# Tuning a minibinder against the ribonuclease VapC

Target, the bacterial ribonuclease VapC: MGLLIDTRVLIRVERGLGAKLDFSPWEHYGDAAISVITASELLVGVHRATPEERRIRRSASVEAVLAALPTLGITLEIARVHAELVAALRRQGQTLGANNAWIAATALASGYALLTTDVGDFGRVPGLDVLPFDQPATAAGDPTTP

Starting binder, 66 residues: MSEREREFFSSSNYKNRRISISTFEKFLKALEDYMDNGNEESAVELIRSISDDPRVIRAVARAVLQ

Predicted starting complex, target first:
Amino acid sequence: MGLLIDTRVLIRVERGLGAKLDFSPWEHYGDAAISVITASELLVGVHRATPEERRIRRSASVEAVLAALPTLGITLEIARVHAELVAALRRQGQTLGANNAWIAATALASGYALLTTDVGDFGRVPGLDVLPFDQPATAAGDPTTP
Amino acid sequence: MSEREREFFSSSNYKNRRISISTFEKFLKALEDYMDNGNEESAVELIRSISDDPRVIRAVARAVLQ
């Protein structure tokens, strides 16, 4: 049993959920991990950050998270699951963003639940245990900025 | 420690390394306190929240002291 943490959850944590952070609702899932796709997305966010002071701070946070969490790589088993998923969605006239499809396939292949803010997208994935991350990102906006 | 073990531990993102969500929560709180308030005890707490593994501890310290 395990919990795959999606990119936007980690972005919200980095941007100021600190002492308010409460993962206790998902404690029974046990172990936490990220997809290598999430690792890539976080690192893209580092390289896009401006000014340099923000980039340095984001780099420290991202590198610490990458050191703490195991990263699940892409395997042939995951590629087979990914191909089935993408084809099934297309038959239903639906799409999933390229990175999200790989994250979903990783969760399905590993048997992990997925903790995400993007319940709409991932909720379309058959057999995926999608857990909403309901921390307050209220009306003033917690922007996803480069 | 064998050379293979050294090579393994130099990789900070070992795939089969286990961490509970509750330990990760403590890690994140300590990281934020260190980054925002300069609390050196939060740095120690950060290390204890992750592992006793010196290579993992060193990787985390490098990232937060950068």
């Amino acid at each position: 049993m395990g919990l795959l943490i999606d990119t936007r959850v980690l972005i919200r944590v980095e941007r100021g959920l600190g002492a308010k952070l409460d993962f206790s609702p998902w404690e029974h899932y046990g172990d936490a991990a990220i997809s290598v796709i999430t690792a890539s997305e976080l690192l893209v966010g580092v390289h896009r950050a401006t000014p340099e002071e923000r980039r340095i701070r984001r780099s420290a946070s991202v590198e610490a998270v990458l050191a703490a969490l195991p990263t699940l790589g892409i395997t042939l088993e995951i590629a087979r699951v990914h191909a089935e998923l993408v084809a099934a969605l297309r038959r239903q006239g639906q799409t999933l963003g390229a990175n999200n499809a790989w994250i979903a396939a990783t969760a399905l292949a590993s048997g992990y639940a997925l903790l995400t803010t993007d319940v709409g997208d991932f909720g379309r994935v058959p057999g995926l245990d999608v857990l909403p991350f309901d921390q307050p990102a209220t009306a003033a906006g917690d922007p996803t900025t480069p | 420690m064998s050379e293979r073990e050294r090579e393994f531990f130099s990789s900070s993102n070992y795939k089969n390394r286990r961490i509970s969500i509750s330990t990760f929560e403590k890690f994140l709180k300590a990281l934020e306190d260190y980054m925002d308030n300069g609390n050196e005890e939060s740095a120690v707490e950060l290390i204890r929240s992750i592992s006793d593994d010196p290579r993992v501890i060193r990787a985390v310290a490098r990232a937060v002291l950068q």

The site is a hydrophobic patch (target L3, I5, L10, F23, V65, A68 and L69) bordered by acidic D22, E27 and D31. Binder helix 2 lies across it, presenting I21, F24, F27 and L28, while the preceding loop pairs its backbone with target A32. All structures and binding effects here are computed, not measured, and may be mistaken.

## Round 1: Y14->V, R17->K, E25->K

Predicted affinity is lower. Binder K25 forms salt bridges with target D22 and E27, but K17 lacks the arginine's hydrogen bonds to the backbone of target A67 and A68. V14 makes no lasting contact. Blame can't be divided among these changes, and the starting design remains the parent sequence.

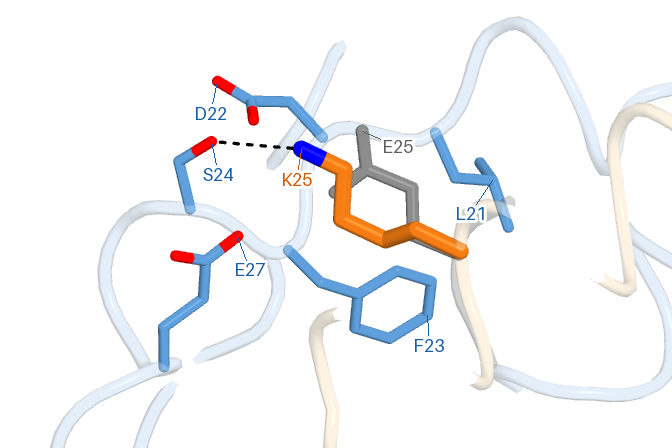
E25->K near target D22, F23, S24 and E27, with the old side chain gray, the new one orange and the target blue. Dashes in these pictures mark polar contacts in a single prediction; some don't hold up in repeat predictions, and the text doesn't count them.

## Round 2: I21->M

This change is expected to hurt badly. The methionine touches the same target residues (L3, F23, E27 and A32), but the backbone hydrogen bond to target G30 disappears. A compact, beta-branched side chain may seat this end of the helix better than a long, flexible one.

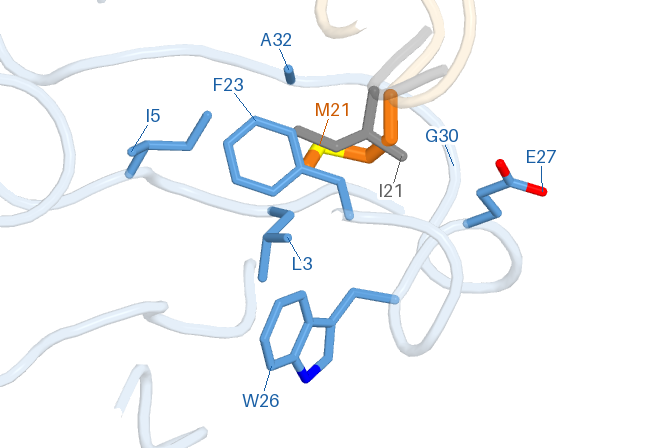
I21->M among target L3, F23, E27, G30 and A32.

## Round 3: S12->G, R18->L, E25->R

By the model, this variant is far less likely to bind, and it has no reliable placement on the target. Leucine cannot form binder R18's salt bridge with target D31, which is one possible cause, but there are no new contacts to check.

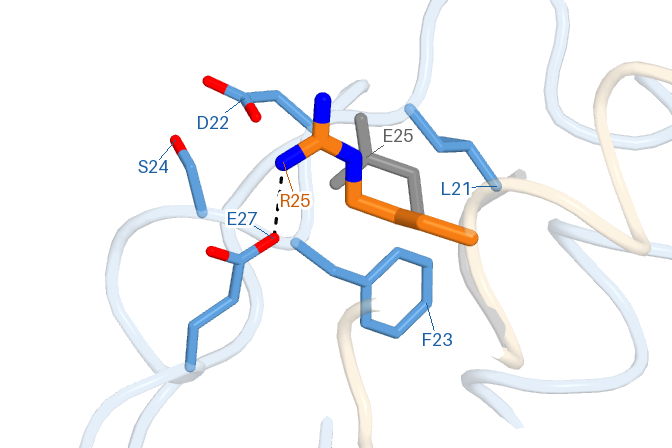
E25->R with target D22, F23, S24 and E27.

## Round 4: L28->F

Predicted affinity drops. The leucine rests on target V13, L21 and F23, whereas the ring keeps V13 and turns toward E14, S61 and V65. Binder R17 and I21 also lose hydrogen bonds, to target A67 and G30, so the extra bulk may disturb the fit.

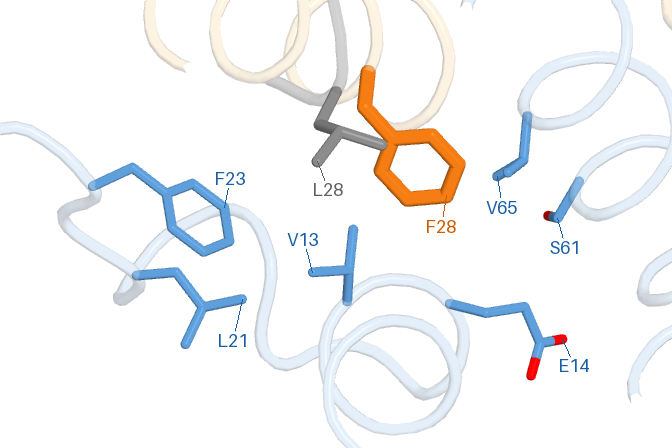
L28->F among target V13, E14, L21, F23, S61 and V65.

## Round 5: Y14->K, F24->L, L31->Y

The model finds binding much less likely and gives no dependable pose. Binder F24, central to the hydrophobic patch, shrinks, while L31, against target A64, grows. Either could spoil the packing. Y14 only grazes target P70 in the parent sequence.

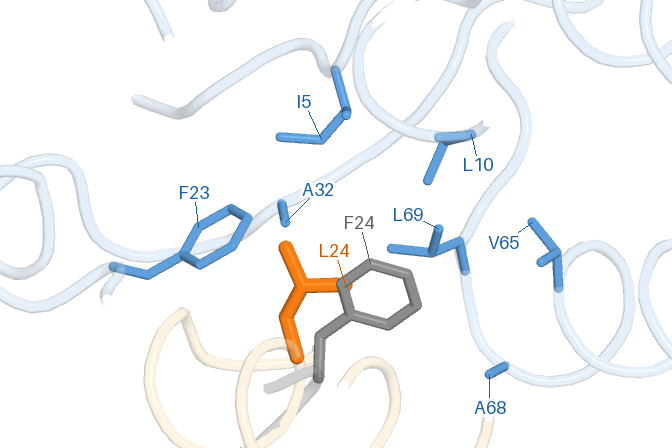
F24->L with target I5, L10, F23, V65 and L69.

## Round 6: F24->Y

The added hydroxyl is expected to hurt. The ring keeps target I5, L10, F23 and L69 and reaches A32, but leaves V65 and A68. A polar tip is probably a poor match for this greasy pocket, so the parent sequence keeps phenylalanine.

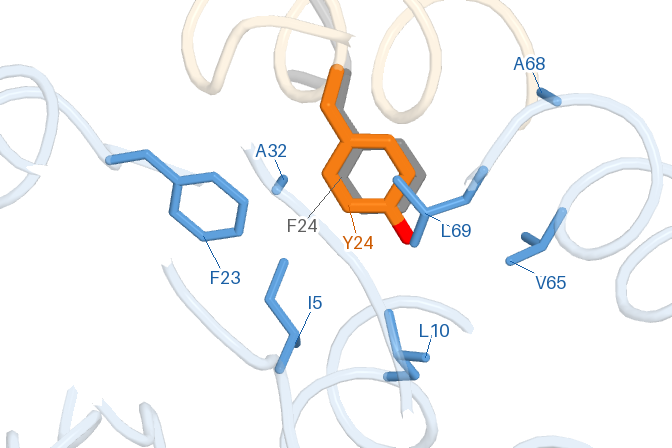
F24->Y among target I5, L10, F23, A32, V65 and L69.

## Round 7: I19->V, I21->V, S22->R, E32->D

Predicted affinity is higher, and this becomes the parent sequence. Both valines preserve the backbone hydrogen bonds, to target A32 and G30, and binder V19 adds contact with target P70. Binder R22 forms a salt bridge with target E27, where serine had no stable partner. Binder D32 still touches target G18 but loses the hydrogen bond to it. The salt bridge is a plausible contributor, though no change is isolated.

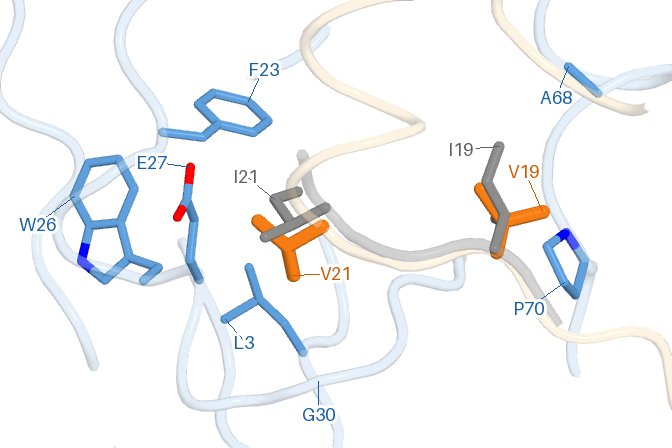
I21->V and I19->V near target L3, F23, E27, G30 and P70.

## Round 8: R17->L, E25->D, L28->F, A59->G

Together these are expected to hurt severely. Binder L17 loses the arginine's hold on target A67, A68 and P70, and the new R22 salt bridge breaks. Binder D25 remains near the target's acids, F28 keeps the leucine's partners this time, and position 59 only brushes target A67 either way.

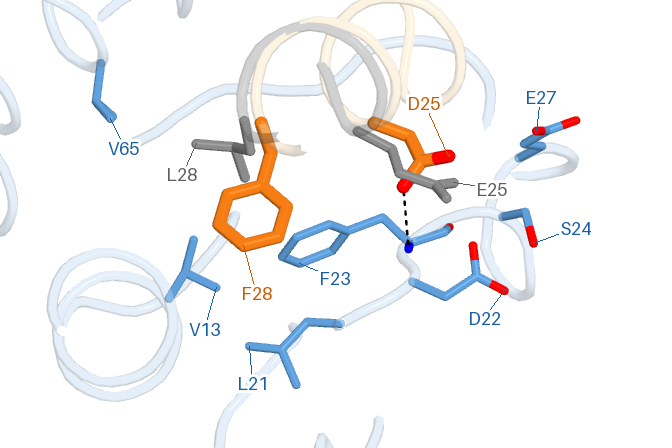
E25->D and L28->F near target V13, L21, D22, F23 and E27.

## Round 9: E25->Q

By the model, the binder is less likely to bind. Glutamine removes the like-charge pairing with target D22 and E27 and hydrogen bonds to the backbone of target L21, F23 and S24. However, binder R22 loses its salt bridge, and L28 and K29 lose contacts with target L21. Those losses may outweigh the local gain.

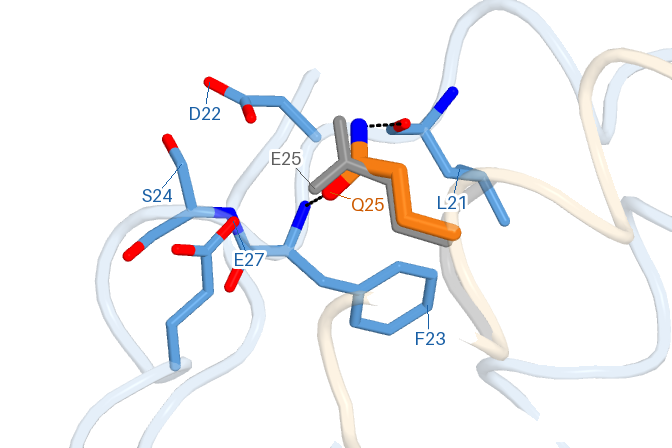
E25->Q beside target L21, D22, F23, S24 and E27.

## Round 10: F24->L, F27->M, I50->M, A59->V

Predicted affinity falls sharply. Binder L24 gains target F23 but no longer reaches L10 or V65, and M27 gives up target A64. Binder M50 and V59 add packing on target A64 and A67, which seemingly cannot make up for removing both central rings.

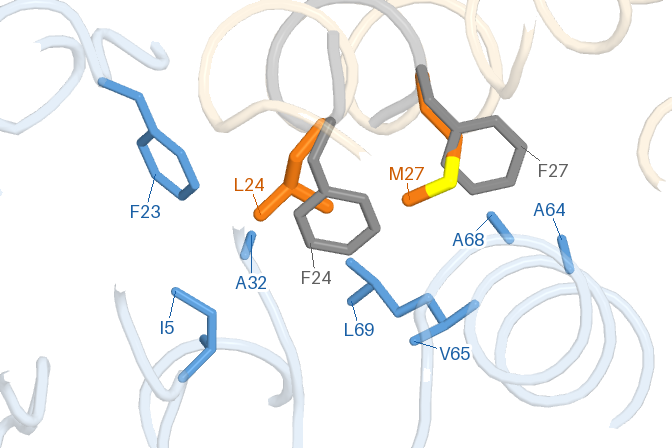
F24->L and F27->M among target I5, F23, A64, V65, A68 and L69.

## Round 11: R17->G

This single change makes binding far less likely in the model. Glycine loses the hydrogen bonds to target A67 and A68 and the packing on P70. In this pose, the arginine appears to fasten the binder loop to the end of the target helix.

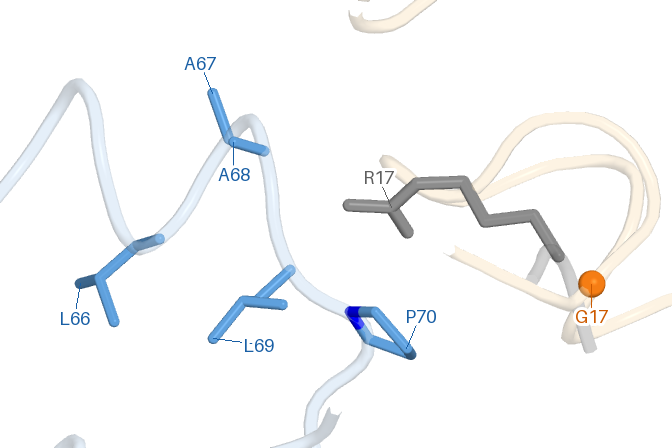
R17->G near target A67, A68 and P70.

## Round 12: R22->S, E25->Q, M35->R

Predicted affinity is much lower, and the binder shifts. Its S22 cannot form the salt bridge to target E27, and R35 finds no steady partner where methionine lay on target R57 and A60. Binder Q25 bonds to the target backbone again, but F24 and F27 both leave target V65.

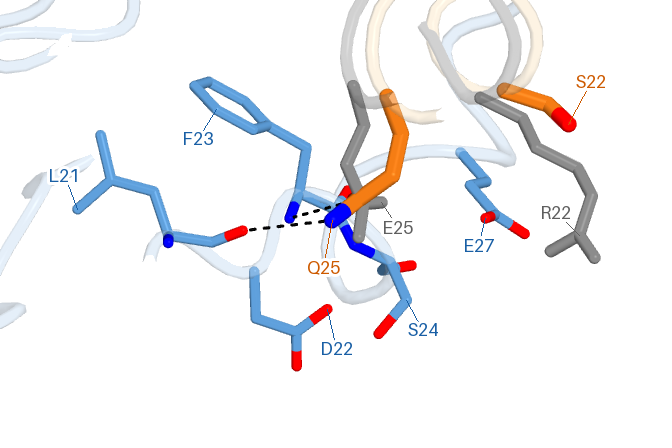
E25->Q and R22->S beside target D22, F23, S24 and E27.

## Round 13: R17->G, E25->Q, M35->R

The combination is expected to hurt greatly. Binder G17 only skims target P70, and R35 trades target R57 and A60 for a hydrogen bond to S61. Binder Q25 bonds to the backbone of target L21 and F23, yet hydrophobic contacts with target L21, V65 and L69 are lost.

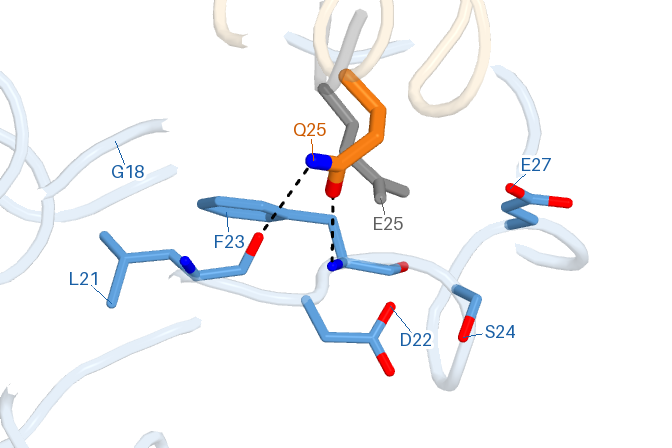
E25->Q near target L21, D22, F23 and E27.

## Round 14: F24->Y, E25->R, L28->I, L31->F

Binding becomes far less likely by the model, which cannot place this variant with confidence. Three hydrophobic positions on the binder's contact face are reshaped and a charge is reversed. A poor fit is plausible, but without a pose it can't be traced.

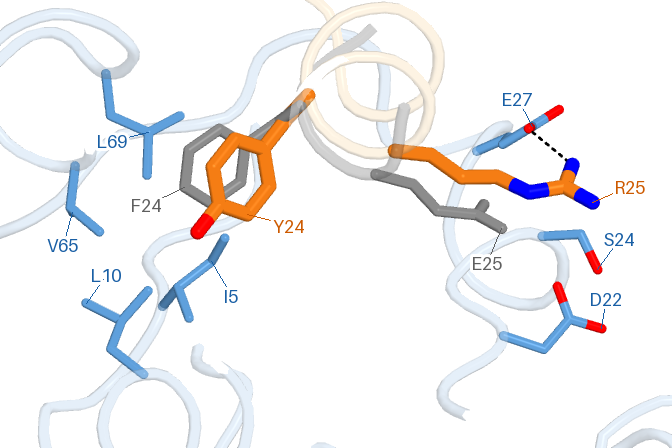
F24->Y and E25->R with target I5, L10, D22, E27 and L69.

## Round 15: M35->R

On its own, this change gives much lower predicted affinity. The arginine hydrogen bonds to target S61 but abandons the methionine's contacts with R57 and A60, and binder R22 loses its salt bridge. In this pose, a positive charge may sit poorly near target R57. The parent sequence is still that of round 7.

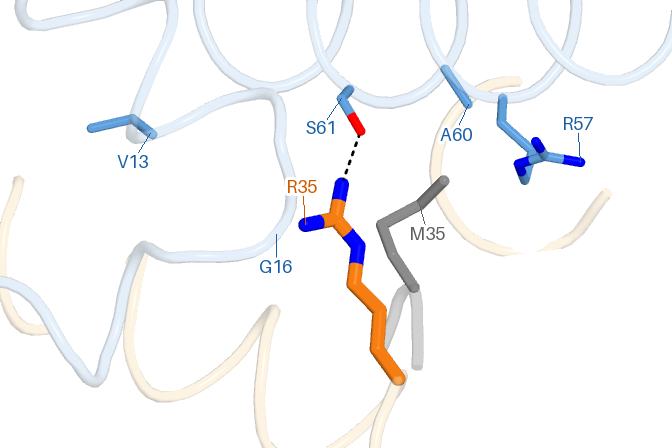
M35->R near target R57, A60 and S61.

## Round 16: V56->A

This change is expected to help, and it enters the parent sequence. The valine hardly touches target A67, while the alanine rests on target E63. The pose shifts: binder I50 gains target A64 and A67, binder D53 gains A67, and binder A63 leaves target E63 and A64. The smaller side chain probably lets this part of the binder settle differently against the target helix.

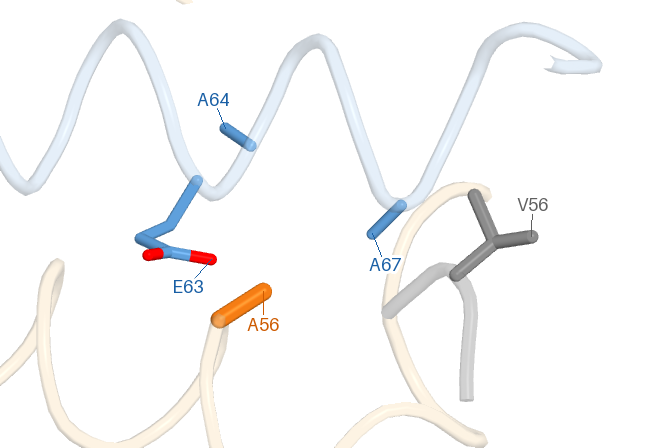
V56->A near target E63, A64 and A67, with the old binder laid onto the new pose.

## Round 17: R17->G, M35->R, A63->G

Predicted affinity rises, and all three changes are kept. Binder R35 now hydrogen bonds to target S61 and the backbone of V13 and E14, and lies against E14 and G16. Binder G17 gives up target A67 and A68, and G63 loosens its contact with target I56.

R17->G and M35->R were each very costly earlier. The shift from V56->A, the room left by A63->G, or both may let R35 reach its new partners, but no variant separates these explanations.

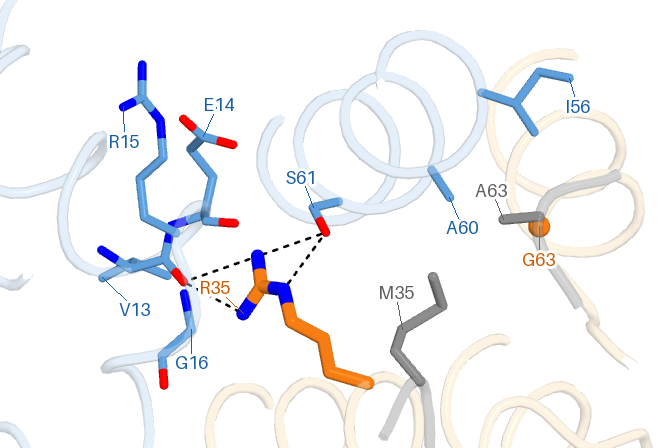
M35->R and A63->G near target V13, E14, G16, I56 and S61.

## What the predictions favor

The best design combines the changes from rounds 7, 16 and 17. It has a confidently modelled interface and much higher predicted affinity than the start.

Final binder: MSEREREFFSSSNYKNGRVSVRTFEKFLKALDDYRDNGNEESAVELIRSISDDPRAIRAVARGVLQ

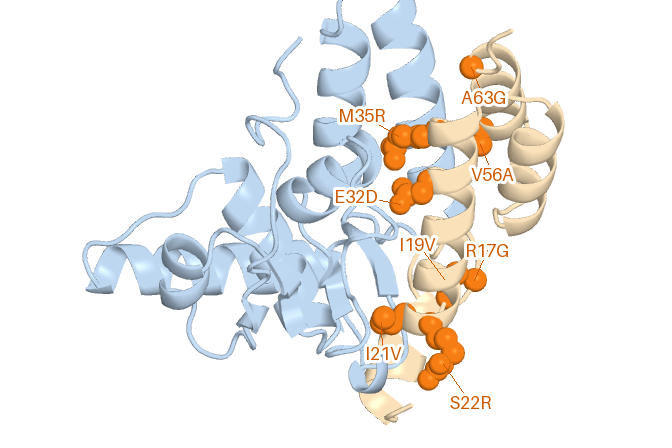
The final complex, with the target pale blue, the binder pale orange and side chains that differ from the start as orange spheres.

The predictions favor a hydrophobic face on binder helix 2: F24 against target I5, F23 and L69, F27 over target A64, V65 and A68, and L28 on target V13. Beta-branched residues at binder 19 and 21 accompany backbone pairing with target A32 and G30. At the rim, binder R18 and R22 complement target D31 and E27, while binder I50 and a small residue at 56 fit the target's E63 to A68 stretch.

The model disfavors methionine at binder 21, tyrosine at 24 and phenylalanine at 28. No variant replacing binder E25 improves predicted binding, despite its acidic neighbors. Positions 17 and 35 depend on context: the earlier pose favors R17 and M35, while G17 and R35 are favored only alongside A56 and G63.